Q: What is the target?

A: Small nuclear ribonucleoprotein Sm D3 from Stramenopiles, possibly just one domain of it.

Q: And the site?

A: A surface of strands, helices and loops.

Q: Here is the target: TVGVPISLLHEGEGRTVTVELKNGEVYRGHLAESEDSMNCQLSDVVLTQRDGQKAKLELVYVRGSQIKLVILPDILKNSPLLGKV

And the starting binder, a nanobody: EVQLVESGGGVVQPGGSLRLSCAASGFTIAYYTLYWYRQAAGIERELIASIDTDGDTNYVDSVKGRFTISRDNSENTMYLQMNSLRAEDTGLYYCTAAALVVFGDWSGEPVEYWGQGTLVTVSS

Modelled complex:
């Protein structure tokens, strides 16, 4: 495994993350738990389906094999805000 | 194809106002932290404002109170309202969108999209 991406995913625990699946669905919610296999448990989730329809889910377990990407937007806000390019 | 396009730049007198727009296509801005940078001739680009996915904003001291960054996720567009413009504000203004992405193959990279810039000239 690549240690830095695994560590970054675990750093997202307790934060709101966005998970895009290979089938085009997008889950945005609180990352309650993540595993080294990339399996993720999300809470308070807004699911955006391929057609743009949204659904609310309280708890979702997403298998890592279905994940295209995970977006961790809040991790970077402290680094670039003070003049770094 | 991913694209950011800035607009709204122009020539304005000192003390005037401009509103810049940054329209995104090929991705949704809702999941990205958004930034405005500017570059005056002969100077390195400087970060001037940011707005995160929750709407929290930050500004450098030189623009605080004069510039307001905002986002409209439904229109996939970010804005910079610039008031009380000064000659020092002259430059090329860029919008950016950034996130940290972990791909399913365990590759991870910063994602950073840039526009081509819109020119703001403040002169009397």
């Amino acid at each position: 495994t690549v240690g830095v991406p695994i560590s970054l995913l675990h750093e997202g625990e307790g934060r709101t993350v966005t998970v895009e699946l290979k089938n085009g669905e997008v889950y945005r919610g609180h990352l309650a738990e993540s595993e080294d296999s990339m399996n993720c448990q999300l809470s308070d989730v807004v699911l955006t389906q391929r057609d743009g329809q949204k659904a609310k889910l309280e708890l979702v377990y997403v298998r890592g094999s279905q994940i295209k990407l995970v977006i961790l937007p809040d991790i970077l806000k402290n680094s670039p805000l003070l003049g770094k390019v | 194809e991913v694209q950011l396009v800035e607009s709204g730049g122009g020539v304005v007198q000192p003390g005037g106002s401009l509103r810049l727009s940054c329209a995104a296509s090929g991705f949704t801005i809702a999941y990205y932290t958004l930034y405005w940078y500017r570059q005056a001739a002969g100077i390195e680009r400087e970060l001037i404002a940011s707005i995160d996915t929750d709407g929290d904003t930050n500004y450098v001291d030189s623009v605080k109170g004069r510039f307001t960054i905002s986002r409209d996720n439904s229109e996939n567009t970010m804005y910079l309202q610039m008031n009380s413009l000064r000659a020092e504000d002259t430059g090329l203004y860029y919008c950016t969108a950034a996130a940290l992405v972990v791909f399913g193959d365990w590759s991870g990279e910063p994602v950073e999209y840039w526009g081509q810039g819109t020119l703001v000239t403040v002169s009397s």

How should I read the results?

A: Structures and binding effects alike are computed estimates, untested by experiment. Numbering is sequential along each chain, and mutations are always in the binder.

Q: Weaker or stronger: the binder with Phe103 to Met in CDR3?

A: Weaker, by prediction. Neither this mutant nor the start has a reliable bound structure, so contacts cannot explain it.

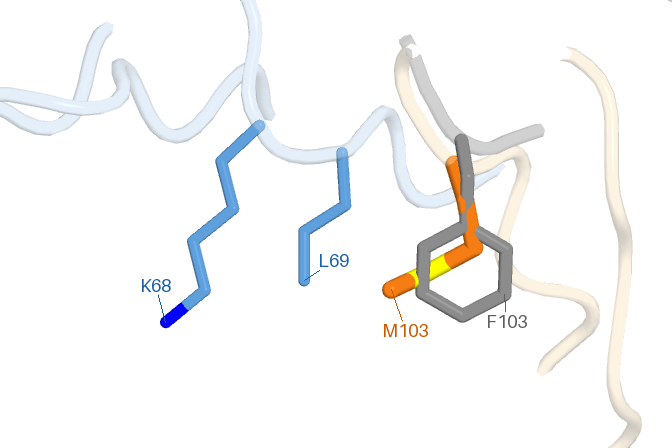
Phe103 to Met, old side chain gray and new orange, with target Lys68 and Leu69 in blue. In every panel, a dashed line is a polar contact in that particular model; some don't hold up in repeat predictions, and the text doesn't count them.

Q: What's the binding verdict on Gly108 to Tyr in CDR3?

A: Favorable: far stronger predicted binding, making this the running best. The binder now docks convincingly, its new ring against the target's Val4, Pro5, Leu8 and Leu82. Glycine has no side chain, so covering this nonpolar patch probably anchors the loop.

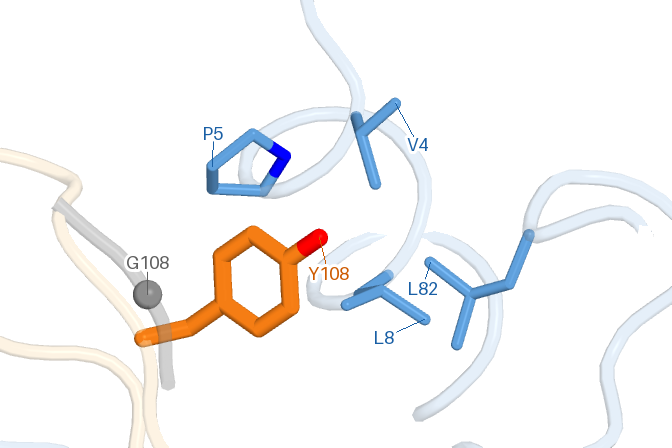
Gly108 to Tyr, with target Val4, Pro5, Leu8 and Leu82.

Q: Should Asp54 to Ser with Ala98 to Tyr bind worse than the running best?

A: Yes, it is predicted to. In CDR2, serine loses the aspartate's hydrogen bond to target Thr16. In CDR3, residue 98 trades target Asp74 for Lys77. Either change could be responsible.

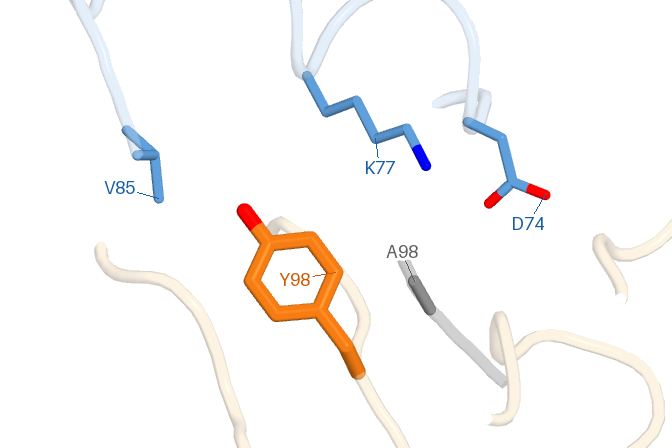
Ala98 to Tyr, with target Asp74, Lys77 and Val85.

Q: Would I regret ordering Thr53 to Tyr, Ala98 to Lys, Leu100 to Phe and Val102 to Ser together?

A: Probably; predicted binding gets far worse, and no dependable pose remains. Previously, CDR3's Leu100 and Val102 paired backbone to backbone with target Leu72 and Val70. That pairing may be disturbed, but no single mutation can be blamed.

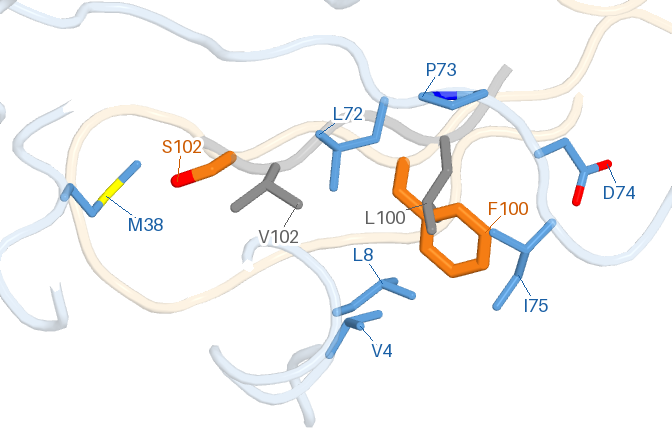
Leu100 to Phe and Val102 to Ser, with target Leu8, Met38 and Leu72.

Q: Weaker or stronger: Phe103 to Tyr with Pro110 to Tyr, both in CDR3?

A: Neither, as modeled, so the running best stands. Either ring at 103 rests on target Leu69. Residue 110 goes from grazing target Lys77 to lying against Leu76, while binder Thr33 loses its hydrogen bond to target Asp74. Gains and losses may cancel.

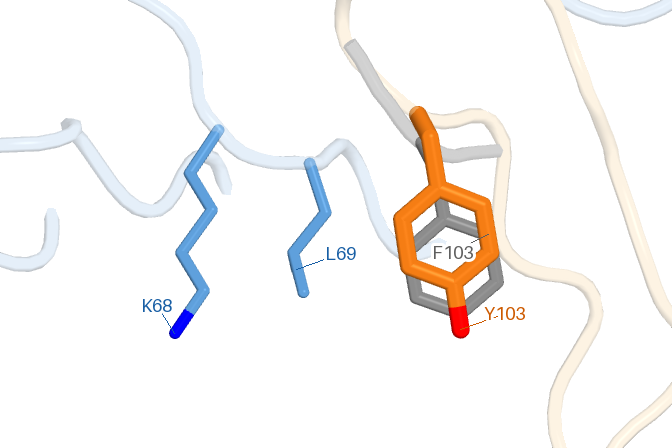
Phe103 to Tyr, with target Lys68 and Leu69.

Q: What's the verdict on Thr53 to Trp in CDR2?

A: Unfavorable: weaker predicted binding. Threonine only brushes the target's Thr16 and Arg28, whereas tryptophan hydrogen-bonds to the Thr16 backbone and reaches Val17, Ile71, Leu72 and Pro73. These added contacts don't explain the decline.

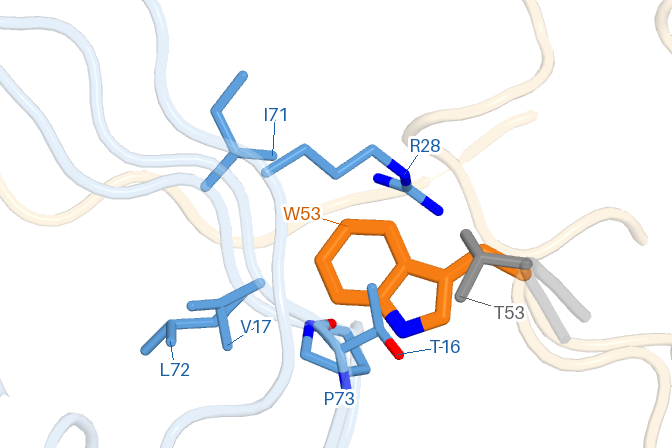
Thr53 to Trp, with target Thr16, Val17, Ile71 and Pro73.

Q: Should Tyr31 to Trp with Thr33 to Arg, in CDR1, bind worse than the running best?

A: Yes, that is the prediction. Trp31 keeps the target's Thr18, Arg28 and Ile71 but loses Val26. Arg33 gives up the hydrogen bond to target Asp74 and approaches target Arg15, so charge repulsion may contribute.

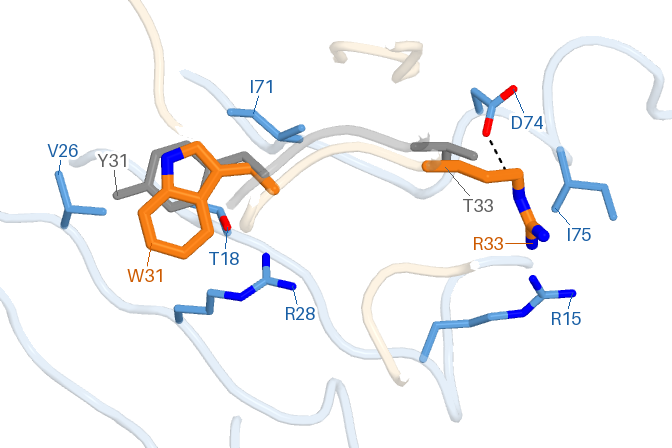
Tyr31 to Trp and Thr33 to Arg, with target Arg15, Val26 and Asp74.

Q: Would I regret combining Asp54 to Glu, Leu100 to Ile, Phe103 to Tyr and Pro110 to Tyr?

A: No, predicted binding improves, and all four carry forward. Glu54 still hydrogen-bonds to target Thr16. Ile100 keeps its backbone pairing, exchanging contact with the target's Leu8 and Lys77 for Leu72 and Leu82. The tyrosine pair was neutral earlier, which suggests a role for Glu54 or Ile100 without isolating either.

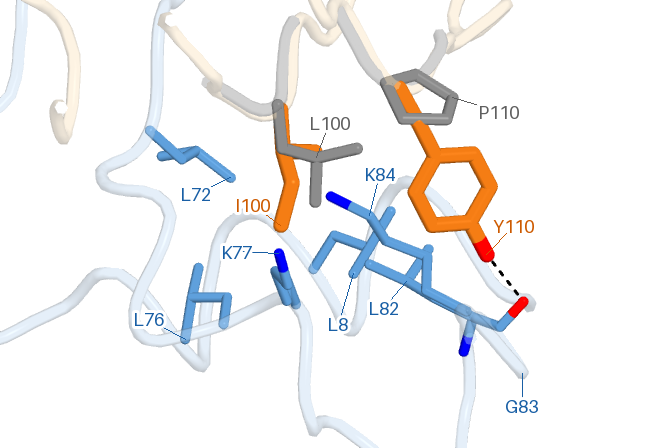
Leu100 to Ile and Pro110 to Tyr, with target Leu72, Leu76 and Leu82.

Q: Weaker or stronger: Ala99 to Tyr with Gly104 to Tyr in CDR3?

A: Weaker, in the model. Tyr104 preserves the backbone bond to target Lys68 and reaches Lys22. Tyr99 leans on target Ile71, which alanine only skimmed, while binder Tyr31 loses that contact. The rings may compete for space.

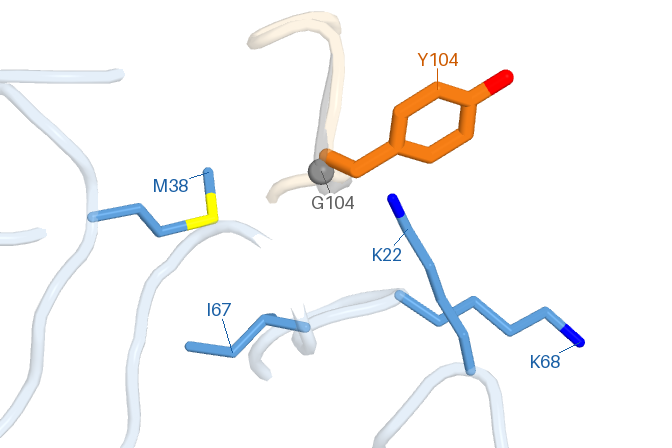
Gly104 to Tyr, with target Lys22 and Lys68.

Q: What's the verdict on Val102 to Ala with Tyr110 to Ser?

A: Unfavorable: binding is expected to weaken. The backbone bond from 102 to target Val70 survives, and Ser110 merely grazes target Lys77. However, binder Trp106 loses target Leu9, and binder Tyr108 loses target Pro5, suggesting a less snug CDR3.

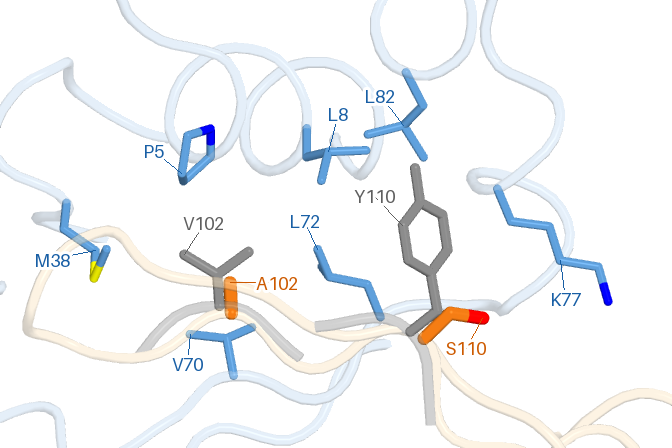
Val102 to Ala and Tyr110 to Ser, with target Pro5, Val70 and Lys77.

Q: Should the Tyr31 to Glu mutant bind worse than the running best?

A: No, it is predicted to bind better and takes its place. Glutamate loses the ring's contact with target Arg28, but stays against Thr18 and Ile71 and adds a hydrogen bond to Thr18. Binder Tyr110 also gains one to target Asp74. These polar contacts plausibly help.

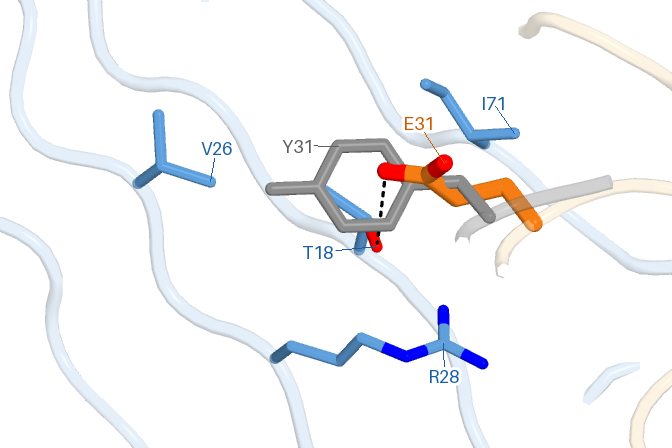
Tyr31 to Glu, with target Thr18, Arg28 and Ile71.

Q: Is Thr33 to Tyr something I'd regret ordering?

A: Probably; computed binding gets far worse. Threonine hydrogen-bonds to the target's Asp74 backbone, whereas tyrosine just lies against Pro73 and Asp74. As arginine also lost a bond here, the spot seems to suit a short polar side chain.

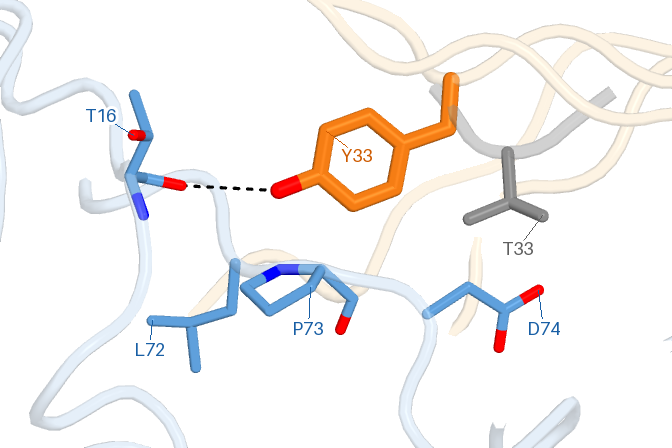
Thr33 to Tyr, with target Pro73 and Asp74.

Q: Weaker or stronger: Tyr110 back to Pro?

A: Weaker, by prediction. In this running best, tyrosine hydrogen-bonds to target Asp74 and touches Leu76. Proline makes no lasting contact, which likely explains the drop. Tyrosine's value here may depend on the surrounding design.

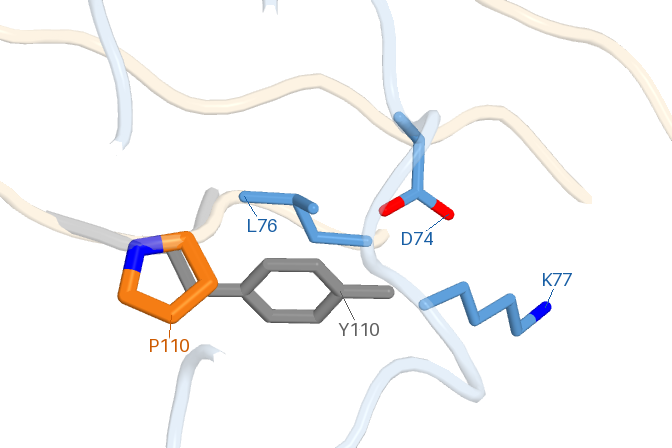
Tyr110 to Pro, with target Asp74, Leu76 and Lys77.

Q: What's the verdict on Val102 to Trp?

A: Unfavorable: far weaker predicted binding. Tryptophan keeps the backbone bond to target Val70 and reaches Pro5, Ile6, Leu9 and Met38. But binder Trp106 already occupies that patch and now loses Pro5 and Leu9, apparently crowded out.

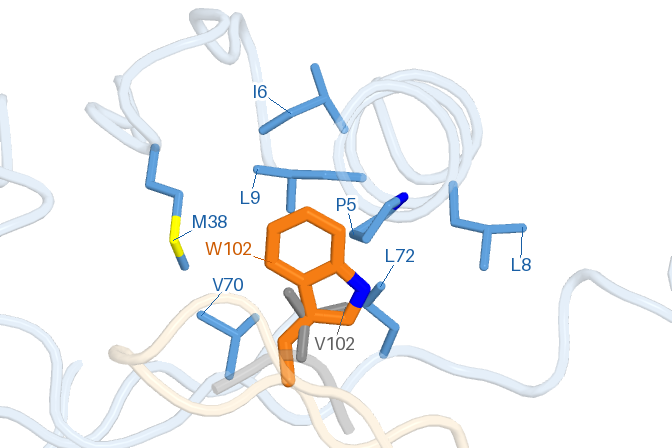
Val102 to Trp, with target Pro5, Ile6, Leu9, Met38 and Val70.

Q: Should Glu31 to Phe bind worse than the running best?

A: Yes, as modeled. The ring touches the target's Thr18, Arg28 and Ile71, but cannot hydrogen-bond to Thr18 as glutamate does, which may be the cost.

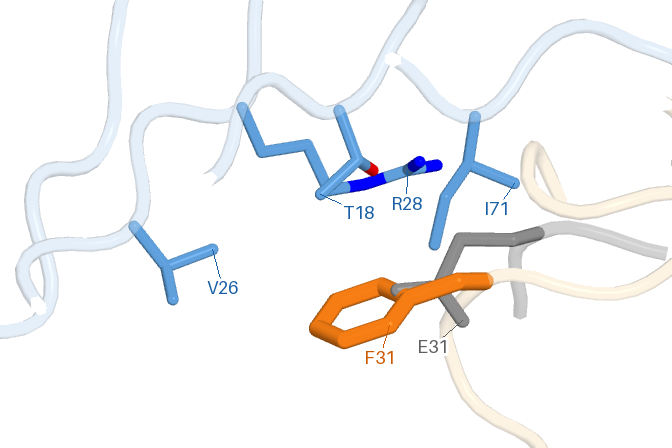
Glu31 to Phe, with target Thr18, Arg28 and Ile71.

Q: Would I regret ordering Thr33 to Lys, Ala99 to Phe, Trp106 to Ser and Tyr108 to Leu together?

A: Probably; predicted binding is far worse, and the binder shifts position. Ser106 keeps only target Ile6 from tryptophan's patch, Leu108 loses target Val4, and Lys33 loses the bond to target Asp74. Reduced nonpolar coverage is a plausible cause, though the effects cannot be separated.

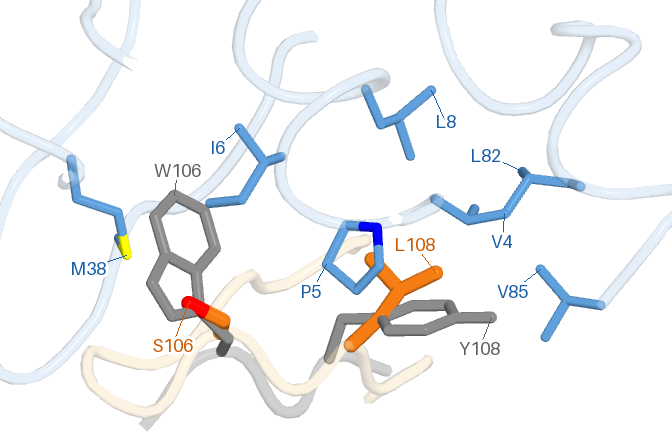
Trp106 to Ser and Tyr108 to Leu, with target Val4, Pro5, Ile6 and Leu8.

Q: Weaker or stronger: Ala98 to Lys with Val101 to Tyr in CDR3?

A: Stronger, by prediction, and this becomes the running best. Tyr101 extends valine's contact with target Leu69 to Ile71. Lys98, like alanine, touches target Asp74, while binder Tyr110 loses its hold there. Broader coverage or complementary charge could help, although no salt bridge appears.

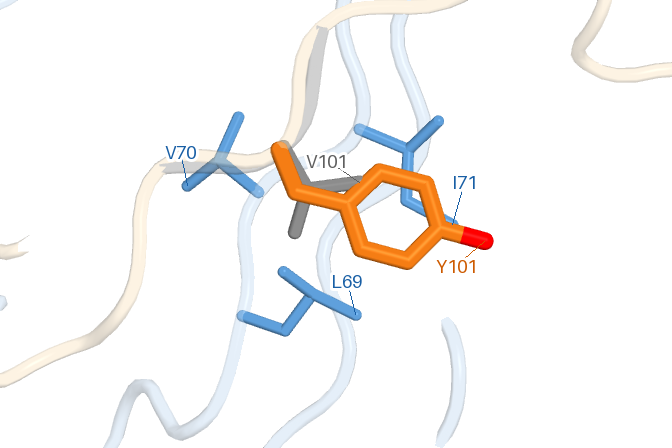
Val101 to Tyr, with target Leu69, Val70 and Ile71.

Q: What's the verdict on Glu31 to Tyr with Trp106 to Tyr?

A: Indifferent: no real predicted change, so neither is kept. Tyr31 adds contact with target Arg28, and Glu31 by now has no Thr18 hydrogen bond to lose. Tyr106 gives up target Pro5 and Leu9 but hydrogen-bonds to the Ser37 backbone. These changes may balance.

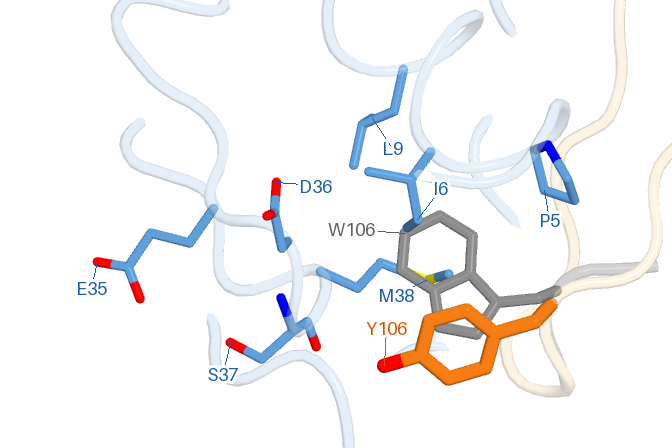
Trp106 to Tyr, with target Pro5, Ile6, Leu9, Ser37 and Met38.

Q: Which design is best overall?

A: The one carrying Glu31, Glu54, Lys98, Ile100, Tyr101, Tyr103, Tyr108 and Tyr110, predicted to bind far better than the start: EVQLVESGGGVVQPGGSLRLSCAASGFTIAEYTLYWYRQAAGIERELIASIDTEGDTNYVDSVKGRFTISRDNSENTMYLQMNSLRAEDTGLYYCTAKAIYVYGDWSYEYVEYWGQGTLVTVSS

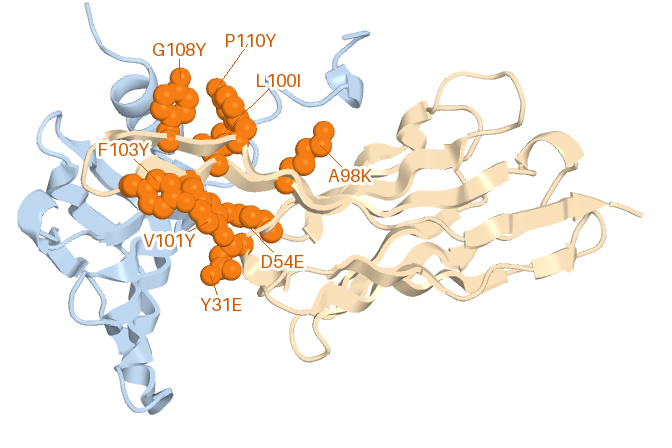
The final complex, target pale blue and binder pale orange, with side chains that differ from the start as orange spheres.

Q: What does this target want from a binder?

A: The predictions favor a CDR3 whose backbone at 100, 102 and 104 pairs with the target's Leu72, Val70 and Lys68. They favor aromatic rings at binder 106 and 108 over the nonpolar patch around target Pro5, with Tyr108 the clearest single gain. The best design also has an aliphatic residue at 100 and rings at 101 and 103 against target Leu69, though these were adopted in combinations.

Around that core, they favor polar binder residues: Glu31 by target Thr18, a short Thr33 by target Asp74, and an acid at 54 hydrogen-bonding to target Thr16. They disfavor bulky side chains at binder 33, 53 and 102, even where these touch more of the target.